This page follows a three-helix minibinder against the MmcQ/YjbR family DNA-binding protein from Streptosporangiaceae, edited step by step, with each candidate built on the best design so far. Every structure here is a computed model, and every change in binding was judged by a structure prediction model rather than measured in a lab.

Target (possibly one domain of the full protein): MNEDEFTRHALSLPEVEQTTAYGPWGFALKVRGKSFAFIAMDGDVAHVKATREEQAAWAAEDPAAFEPSYSAGRFGWVLVRLPRADSGDVRELLTEAWRLTAPKRLLPKLSDADL

Starting design: MSEMFKEIVEFFEKEGGSDPEKRKEFEKILKEFQKRYENAKSPEEEKKVEFEFAMNVAILLSN

Structure prediction before any mutation:
């Protein structure tokens, strides 16, 4: 997976916006003002919101691509090494991050974004 | 301390410095990433440490 593929999938999800509101060092992906993913300026590393159980599962399955985010690891955030990660896995992780963050009324729209 | 580290510290002070719990966490992040920066073996590693410090601060502020 690369930065363009990551960003394209995130922006395909309902009501997702990309901003630099967290400084000049990368971009945030938000739904209704809440961040569910970050991508570093160099495009190699992203951080994606998950549950602690999902974080542990991703890190165990593919530790070369997925590991707990350092400070936010106890909040369930996952560090993704984009060049090492399977594109299908990252799309799944992003979709679940959106699901965790979006207001309930938006969830029905997700079936169209799964494509 | 590198120039980028100083900029990230200033960003945190501006956006989250008044929250005692976030400040406590920020101090842990800063301490760890200063250590990683000092142990970096190349300019490329130093830059990666700096970007990761920035991303961890951004994540902290998002919670």
């Amino acid at each position: 997976m690369n930065e363009d593929e990551f960003t394209r999938h995130a922006l395909s999800l309902p009501e997702v916006e990309q901003t630099t509101a967290y400084g000049p060092w990368g971009f945030a992906l938000k739904v209704r003002g809440k961040s569910f993913a970050f991508i570093a300026m160099d495009g190699d590393v992203a951080h994606v919101k998950a549950t602690r159980e999902e974080q542990a599962a991703w890190a165990a399955e593919d530790p070369a691509a997925f590991e707990p985010s350092y400070s936010a690891g106890r909040f369930g955030w996952v560090l993704v090494r984009l060049p090492r990660a399977d594109s299908g896995d990252v799309r799944e992780l992003l979709t679940e991050a959106w699901r965790l963050t979006a207001p309930k009324r938006l969830l029905p729209k997700l079936s169209d974004a799964d494509l | 301390m590198s120039e980028m580290f100083k900029e990230i510290v200033e960003f945190f002070e501006k956006e989250g410095g008044s929250d005692p719990e976030k400040r406590k966490e920020f101090e842990k992040i800063l301490k760890e990433f200063q250590k990683r920066y000092e142990n970096a073996k190349s300019p490329e590693e130093e830059k990666k440490v700096e970007f990761e410090f920035a991303m961890n601060v951004a994540i902290l502020l998002s919670n």

In its modelled pose, the starting design laid parts of all three helices on the target. From helix 1, Met4, Ile8 and Phe11 packed against the target's Trp25, a loop residue, and Phe11 also touched the target's Tyr22. Helix 2 reached the target's other edge, where Glu25 formed a salt bridge with the target's Arg74 and Phe33 packed on its Tyr70. Helix 3 ran over the middle. There Phe51, Ala54 and Met55 also covered the target's Trp25, Glu52 hydrogen-bonded to His47, and Asn56 hydrogen-bonded to the backbone of Ser71. Ala58, Ile59 and Ser62 sat on Phe38, with Ile59 reaching His47, Ala72 and Trp77 as well.

The first candidate carried one edit in helix 1, Phe11 to Tyr. By the model it was neither more nor less likely to bind, so the best design so far did not change. Phe11 had packed on the target's Tyr22 and Trp25, and Tyr11 did the same. Tyr keeps the aromatic ring and adds only a hydroxyl, which probably explains the even result.

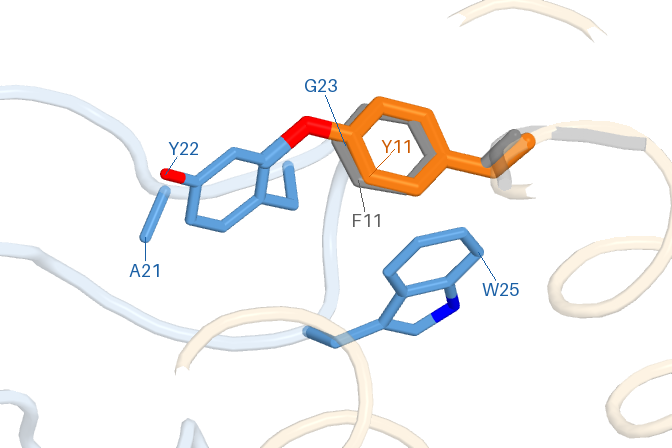
Phe11 to Tyr, with the old side chain in gray, the new one in orange, and the target's Ala21, Tyr22, Gly23 and Trp25 in blue. Each close-up shows one of several predicted models, with close polar atoms joined by dashes; the text counts only contacts that most of the models share.

The next candidate combined Ile8 to Lys in helix 1, Glu25 to Asp in helix 2 and Ile59 to Met in helix 3. Predicted affinity was level with the best design so far, which was kept. Lys8 left the target's Trp25 for Tyr22, while Asp25 held the salt bridge with Arg74. Met59 kept all of Ile59's contacts and added Ser69. Asp has the same charge as Glu, and Met is greasy like Ile, so two of the three edits were probably mild; the trio cannot be separated further.

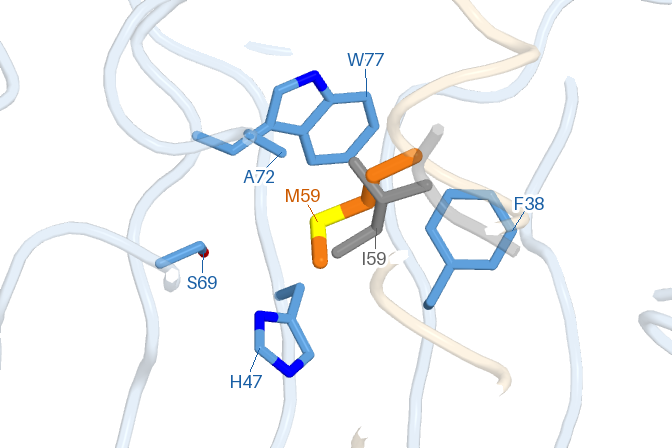
Ile59 to Met, beside the target's Phe38, His47, Ser69, Ala72 and Trp77.

Phe33 to Met, in helix 2, was tried alone. It came out even in the prediction, and Phe33 stayed. Both side chains packed on the target's Tyr70, and Met is probably large and nonpolar enough to stand in for Phe there. The hydrogen bonds from Glu52 to His47 and from Asn56 to the backbone of Ser71 were missing from this model, yet the predicted affinity did not suffer.

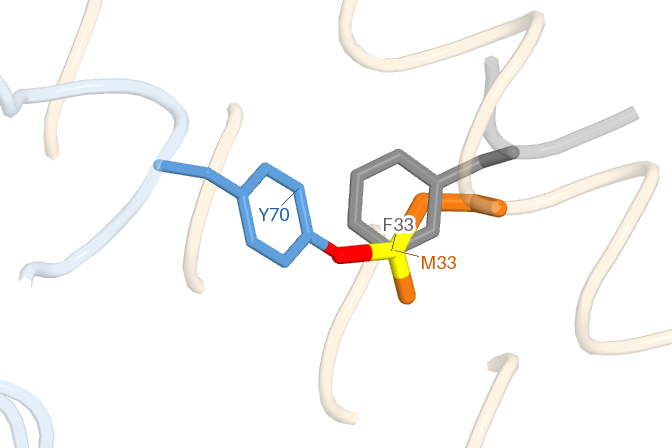
Phe33 to Met, beside the target's Tyr70.

Three helix 2 edits came next: Glu25 to Tyr, Glu32 to Lys and Phe33 to Ala. This candidate was less likely to bind, by the model, and was dropped. The model gave no pose reliable enough to read new contacts from. Before the edits, Glu25 had paired with the target's Arg74, Phe33 had packed on Tyr70, and Glu32 had sat at the fringe of Tyr70. Tyr cannot supply Glu's negative charge and Ala is much smaller than Phe, so lost pairing and lost packing are both plausible causes, but the trio hides which mattered.

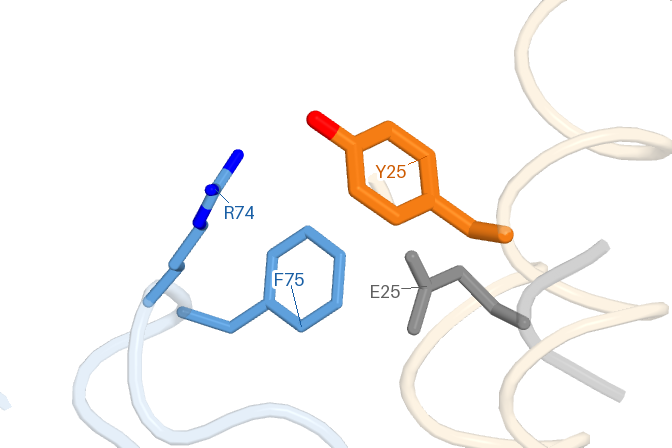
Glu25 to Tyr, beside the target's Arg74 and Phe75.

In helix 3, Met55 to Ala was joined by Leu61 to His. The pair changed nothing much: predicted affinity was about the same, and neither edit was kept. Met55 had packed on the target's Trp25, Ala40 and His47, whereas Ala55 only grazed His47. Position 61 had no steady contact before or after. Elsewhere, Glu25 gained a hydrogen bond to Ser71, Ile29 packed on Tyr70 and Phe51 on Asp42, while Ser62 lost Phe38. Those gains may have offset the smaller side chain at 55.

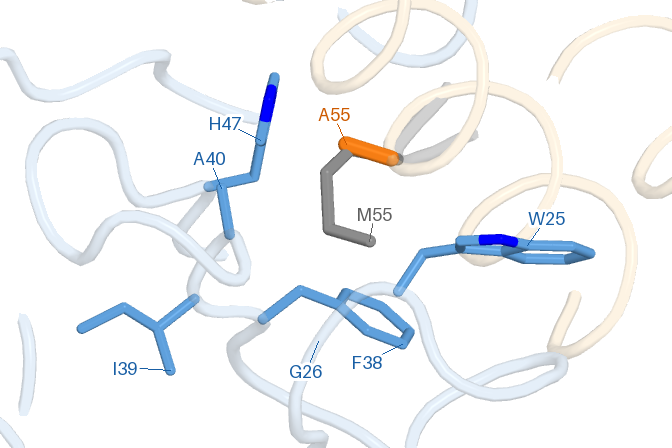
Met55 to Ala, beside the target's Trp25, Gly26, Phe38, Ile39, Ala40 and His47.

Phe11 was then changed to Lys, again as a single edit. The prediction put this candidate on a par with the best design so far, which kept its Phe. The packing on the target's Tyr22 and Trp25 disappeared, and Lys11 merely came near Ala21. Phe51 picked up Ile39 and Ala40, while Met55 lost Ala40 and Ser62 lost Phe38. Since both Tyr and Lys held level here, position 11 probably contributes little that its neighbors cannot replace.

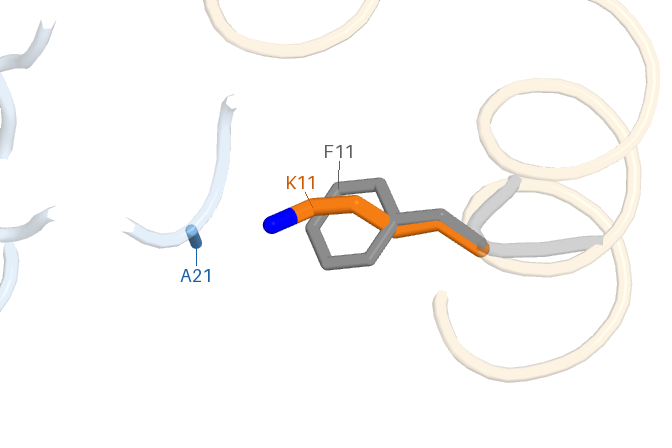
Phe11 to Lys, with the old binder laid onto the new pose, near the target's Ala21.

Two helix 3 edits followed, Asn56 to Phe and Ile59 to Ala. Predicted affinity was lower, so both were discarded. Asn56 had hydrogen-bonded to the backbone of the target's Ser71, and Ile59 had packed on Phe38, His47, Ala72 and Trp77. The new pose was too uncertain to show what replaced them. Phe has no polar group to make such a hydrogen bond, and Ala offers far less greasy surface than Ile; either loss could have hurt.

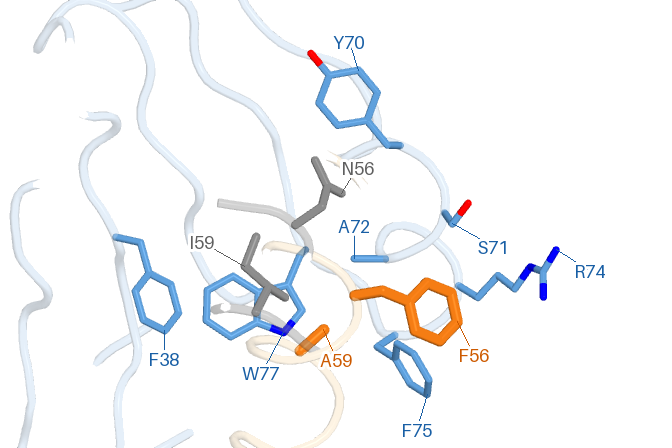
Asn56 to Phe and Ile59 to Ala, beside the target's Phe38, Tyr70, Ser71, Ala72, Arg74, Phe75 and Trp77.

The following candidate paired Glu52 to Pro with Ile59 to Tyr, both in helix 3. It came out behind in the prediction, and the best design so far stood. Glu52's hydrogen bond to the target's His47 and Ile59's broad nonpolar packing were at stake, and again no trustworthy pose showed the new contacts. Proline tends to break helices, which may be reason enough, though the larger, more polar Tyr could have added to the harm.

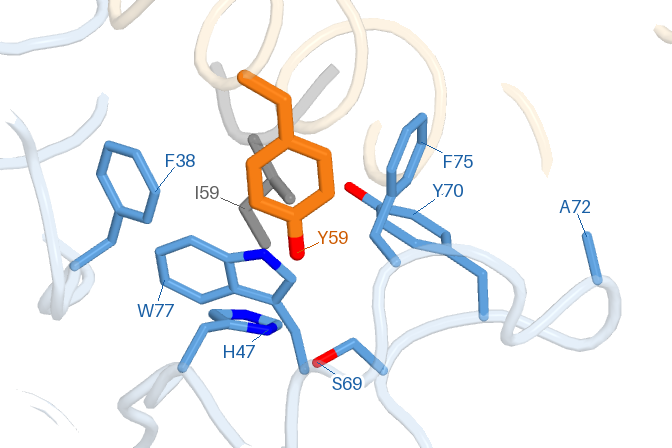
Ile59 to Tyr, beside the target's Phe38, His47, Ser69, Tyr70, Ala72, Phe75 and Trp77.

Glu52 to Asp was then tested alone. This candidate was more likely to bind, by the model, and became the best design so far, carrying Asp52 forward. Glu52 had hydrogen-bonded to the target's His47; the shorter Asp52 only skirted Val45, His47 and Leu79. The contacts therefore do not explain the gain. All that can be said is that the negative charge stayed near His47 on a smaller side chain.

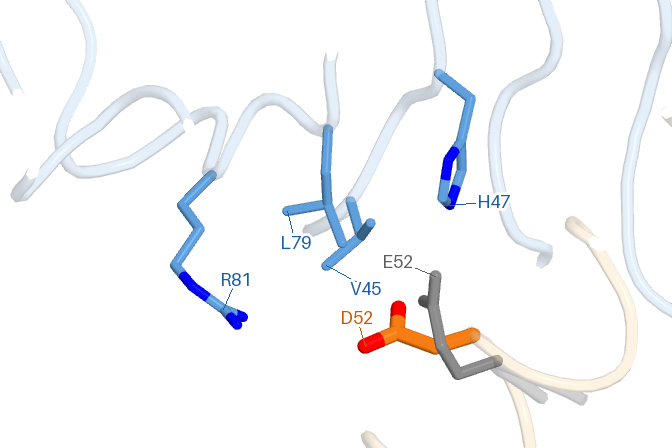
Glu52 to Asp, beside the target's Val45, His47, Leu79 and Arg81.

On that new background, Ile29 to Pro in helix 2 was combined with Ala58 to His in helix 3. Predicted affinity was far lower, and neither edit was kept. Ile29 had hardly touched the target's Tyr70, while Ala58 had packed on Tyr22 and Phe38. The new pose was not dependable. A proline within helix 2 probably disturbed the binder itself, although the bulkier, polar His58 cannot be cleared of blame.

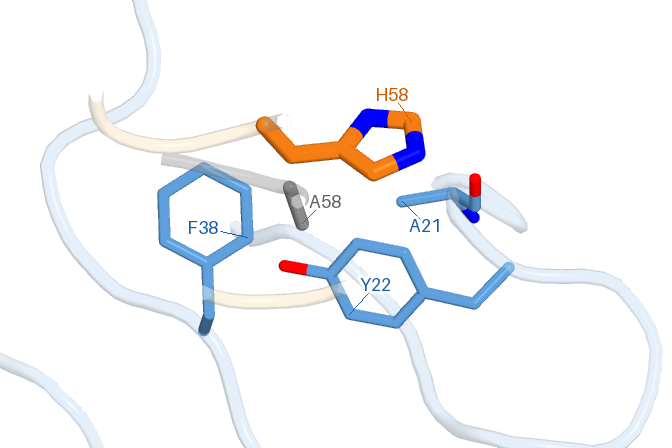
Ala58 to His, beside the target's Ala21, Tyr22 and Phe38.

Met55 to Phe and Ala58 to Met put two larger side chains into helix 3. In the prediction this candidate was neither ahead nor behind, and the best design so far remained. Phe55 kept the target's His47 but traded Trp25, Gly26 and Ala40 for Phe38 and Trp77. Met58 kept Tyr22 and Phe38 and added Trp25. Phe51 lost Trp25 and Met41, and Ile59 lost His47. One set of nonpolar contacts seems to have been exchanged for another of similar worth.

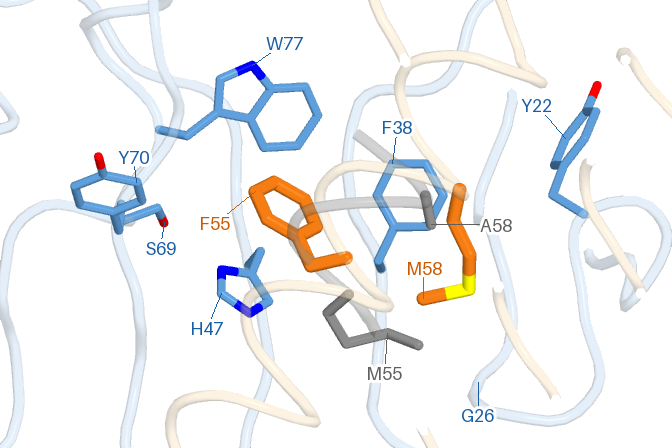
Met55 to Phe and Ala58 to Met, beside the target's Tyr22, Gly26, Phe38, His47, Ser69, Tyr70 and Trp77.

Ile8 to Val in helix 1 was tried with Asn56 to Asp in helix 3. The model judged the pair less likely to bind, and both were left out. Ile8 had packed on the target's Trp25, and Asn56 now lay loosely near His47, Ser69, Tyr70 and Ser71. No reliable new pose was available. Val is only slightly smaller than Ile, so the negative charge brought in at 56 is the likelier problem, though the pair does not prove it.

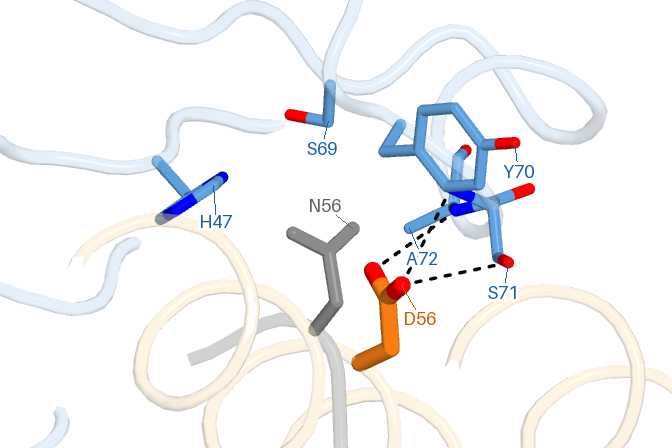
Asn56 to Asp, beside the target's His47, Ser69, Tyr70, Ser71 and Ala72.

Helix 2 was edited next, with Glu25 to Thr and Glu32 to His. This candidate came out ahead in the prediction, and both edits joined the best design so far. Glu25 no longer had a steady contact in that design, so Thr25, resting lightly near the target's Ala72, gave up no salt bridge. Position 32 packed on Tyr70 before and after. An aromatic His may suit that ring better than a charged Glu, but the two edits were not tested apart.

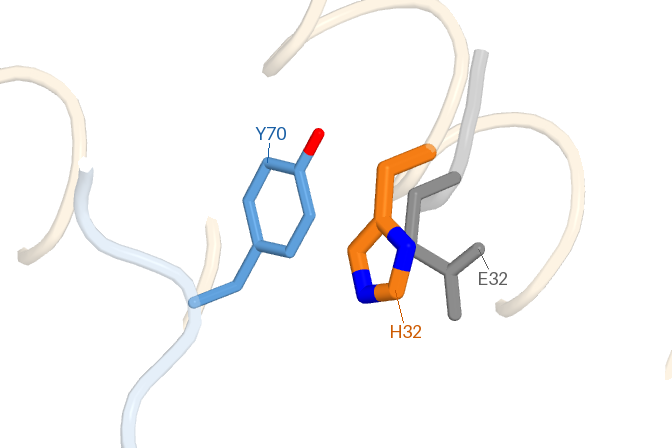
Glu32 to His, beside the target's Tyr70.

Phe5 to Met, in helix 1, was a single edit. Predicted affinity stayed where it was, and Phe5 was retained. Neither side chain had a steady contact with the target, which fits the flat result.

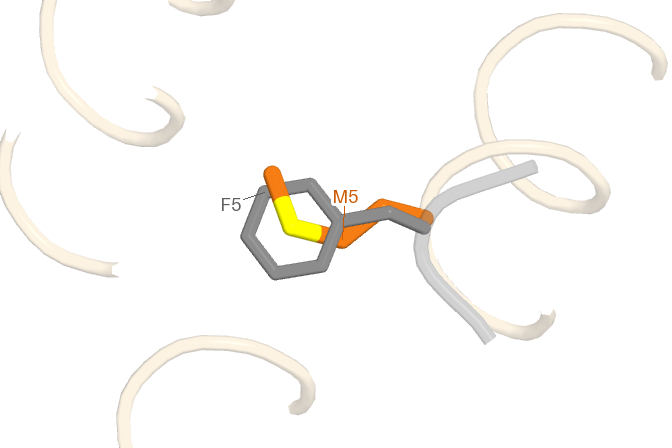
Phe5 to Met, with no target residue close enough to be drawn.

Asp52 to Ala and Asn56 to Gln were then made together in helix 3. The candidate was much less likely to bind, by the model, and the best design so far was untouched. Ala52 lost the light contacts with the target's Val45, His47 and Leu79. Gln56 still packed on Tyr70 and even added hydrogen bonds to Ser69 and to the backbone of Ala72. With more polar contacts at 56, the loss of the negative charge at 52 is the more natural suspect, but that remains a guess.

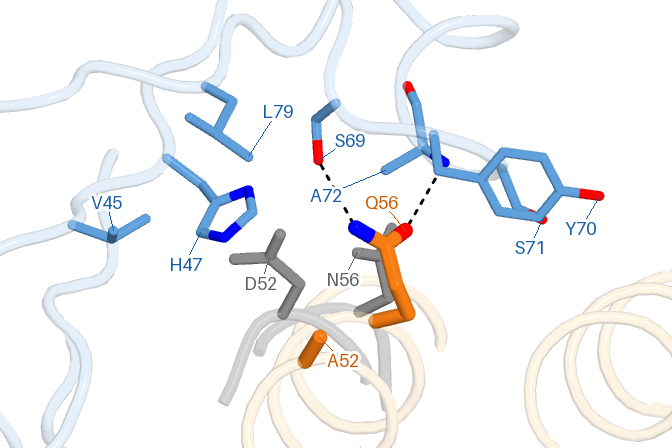
Asp52 to Ala and Asn56 to Gln, beside the target's Val45, His47, Ser69, Tyr70, Ser71, Ala72 and Leu79.

Two more helix 3 edits were Phe51 to Met and Leu61 to Phe. They left the candidate far behind in the prediction, and neither was adopted. Met51 kept the target's Trp25 and Ala40 but lost Met41 and Asp42. Phe61 packed on Tyr22, which Leu61 had only approached, while Met55 lost Ala40 and Ser62 lost Tyr22. These modest shifts do not account for so large a drop.

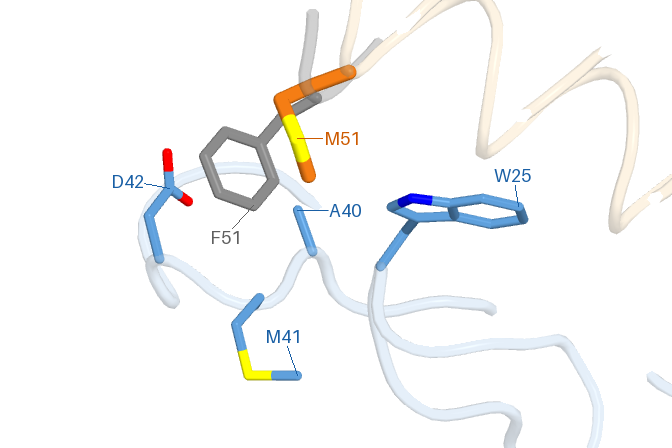
Phe51 to Met, beside the target's Trp25, Ala40, Met41 and Asp42.

The next candidate had three edits: Thr25 back to Glu in helix 2, Ser42 to Thr in the loop after it, and Phe51 to Leu in helix 3. Predicted affinity was far higher, and all three were carried forward. Glu25 formed a salt bridge with the target's Arg74 and a hydrogen bond to Ser71. Leu51 kept only Asp42, giving up Trp25, Ala40 and Met41, and position 42 touched nothing steadily. Lys48 also gained a salt bridge with Asp44. The new pairs of opposite charge probably helped, but the share of each edit is unknown.

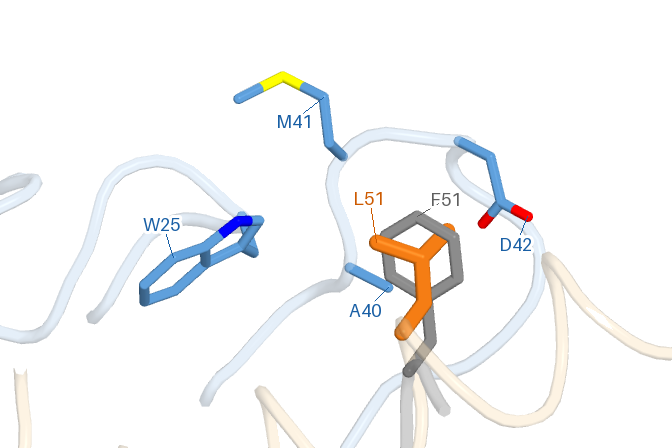
Phe51 to Leu, beside the target's Trp25, Ala40, Met41 and Asp42.

Glu25 to Lys was paired with Ala58 to Asp. This candidate fell far behind in the prediction and was rejected. The binder settled in a different pose, where Lys25 packed on the target's Trp25 and Asp58 hydrogen-bonded to Ser71 and to the backbone of Tyr70, Ser71 and Ala72. Lys carries the same charge as the target's Arg74, so the original pairing could not survive, and a charged Asp suits the nonpolar spot at Phe38 poorly. Either may have driven the shift.

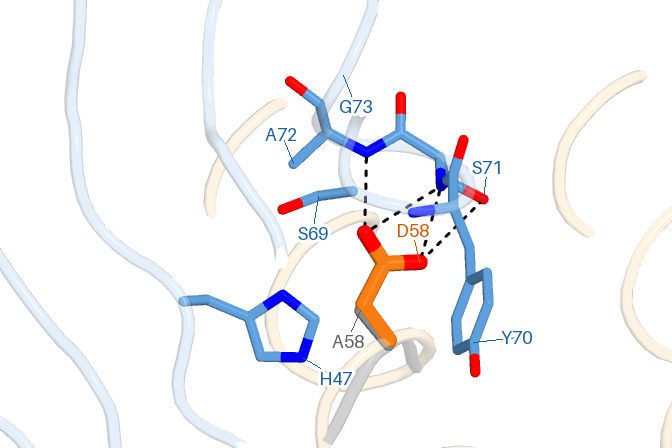
Ala58 to Asp, with the old binder laid onto the new pose, beside the target's His47, Ser69, Tyr70, Ser71, Ala72 and Gly73.

Asn39 to Lys, late in helix 2, was joined by Asn63 to Leu at the binder's C-terminal end. The pair was more likely to bind, by the model, and both edits were taken up. Lys39 had no steady contact, as with Asn39. Asn63 had touched nothing steadily either, but Leu63 packed on the target's Phe75, and Leu61 now packed on Tyr22. A nonpolar side chain meeting Phe75 is a sensible reason for the gain, though Lys39 was never tested without it.

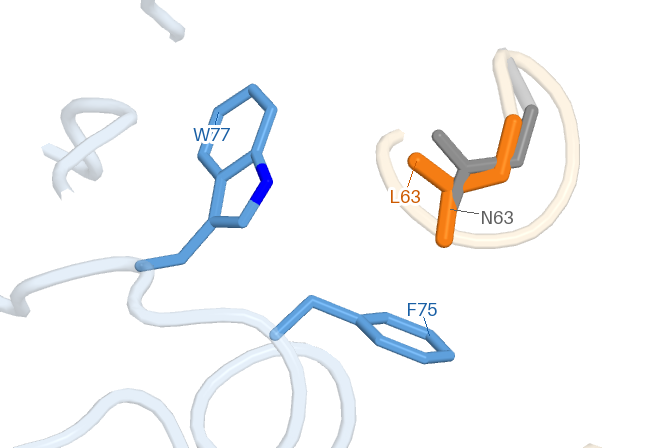
Asn63 to Leu, beside the target's Phe75 and Trp77.

That candidate was the best of the whole series, with a predicted affinity far above the starting design's and a confidently modelled interface. It differs from the start by His32, Lys39, Thr42, Leu51, Asp52 and Leu63, while Glu25 is back to its original identity.

Final design: MSEMFKEIVEFFEKEGGSDPEKRKEFEKILKHFQKRYEKAKTPEEEKKVELDFAMNVAILLSL

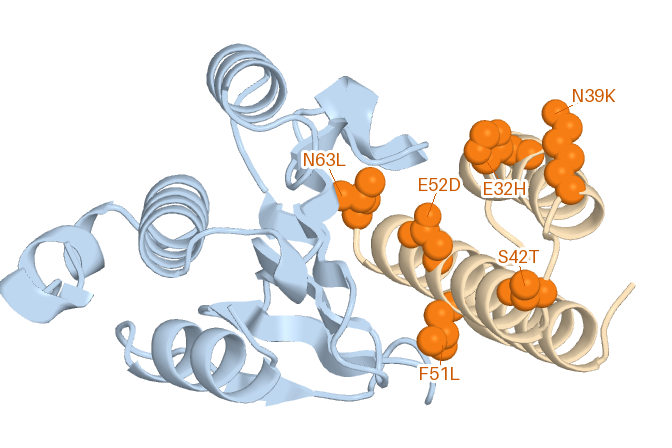
The whole final complex, with the target in pale blue, the binder in pale orange, and the side chains that differ from the start as orange spheres.

What the predictions favor against this target is a greasy center with well-placed charges around it. The center is the target's Trp25, Phe38, His47 and Trp77, covered mainly by helix 3. Ile59 belongs there: Met held level in a group, while Ala and Tyr appeared only in pairs that fell behind. Position 58 is best kept nonpolar, since Met was tolerated alongside Phe55, but His and Asp came in pairs that did far worse. Position 55 is more forgiving, as Ala and Phe each held level in company. Position 11 accepted Tyr and Lys on their own, so it is a poor place to look for gains.

At the Tyr70 edge, position 33 wants a sizeable nonpolar side chain, Phe or Met, and His32 is a reasonable partner. Near Arg74, an acid at 25 is the natural choice and Lys is a poor one, though Thr was part of a successful pair, so the acid is not strictly required. Asp52 is the clearest single preference, having beaten Glu alone. Asn56 is best left in place, because Phe, Asp and Gln all came in pairs that lost ground, though none was tested by itself. Leu51 and Leu63 both arrived in improved candidates, with Leu63 having the plainer rationale in Phe75. Proline within the helices is best avoided; both times it was tried, the prediction worsened, even if a second edit shared the blame.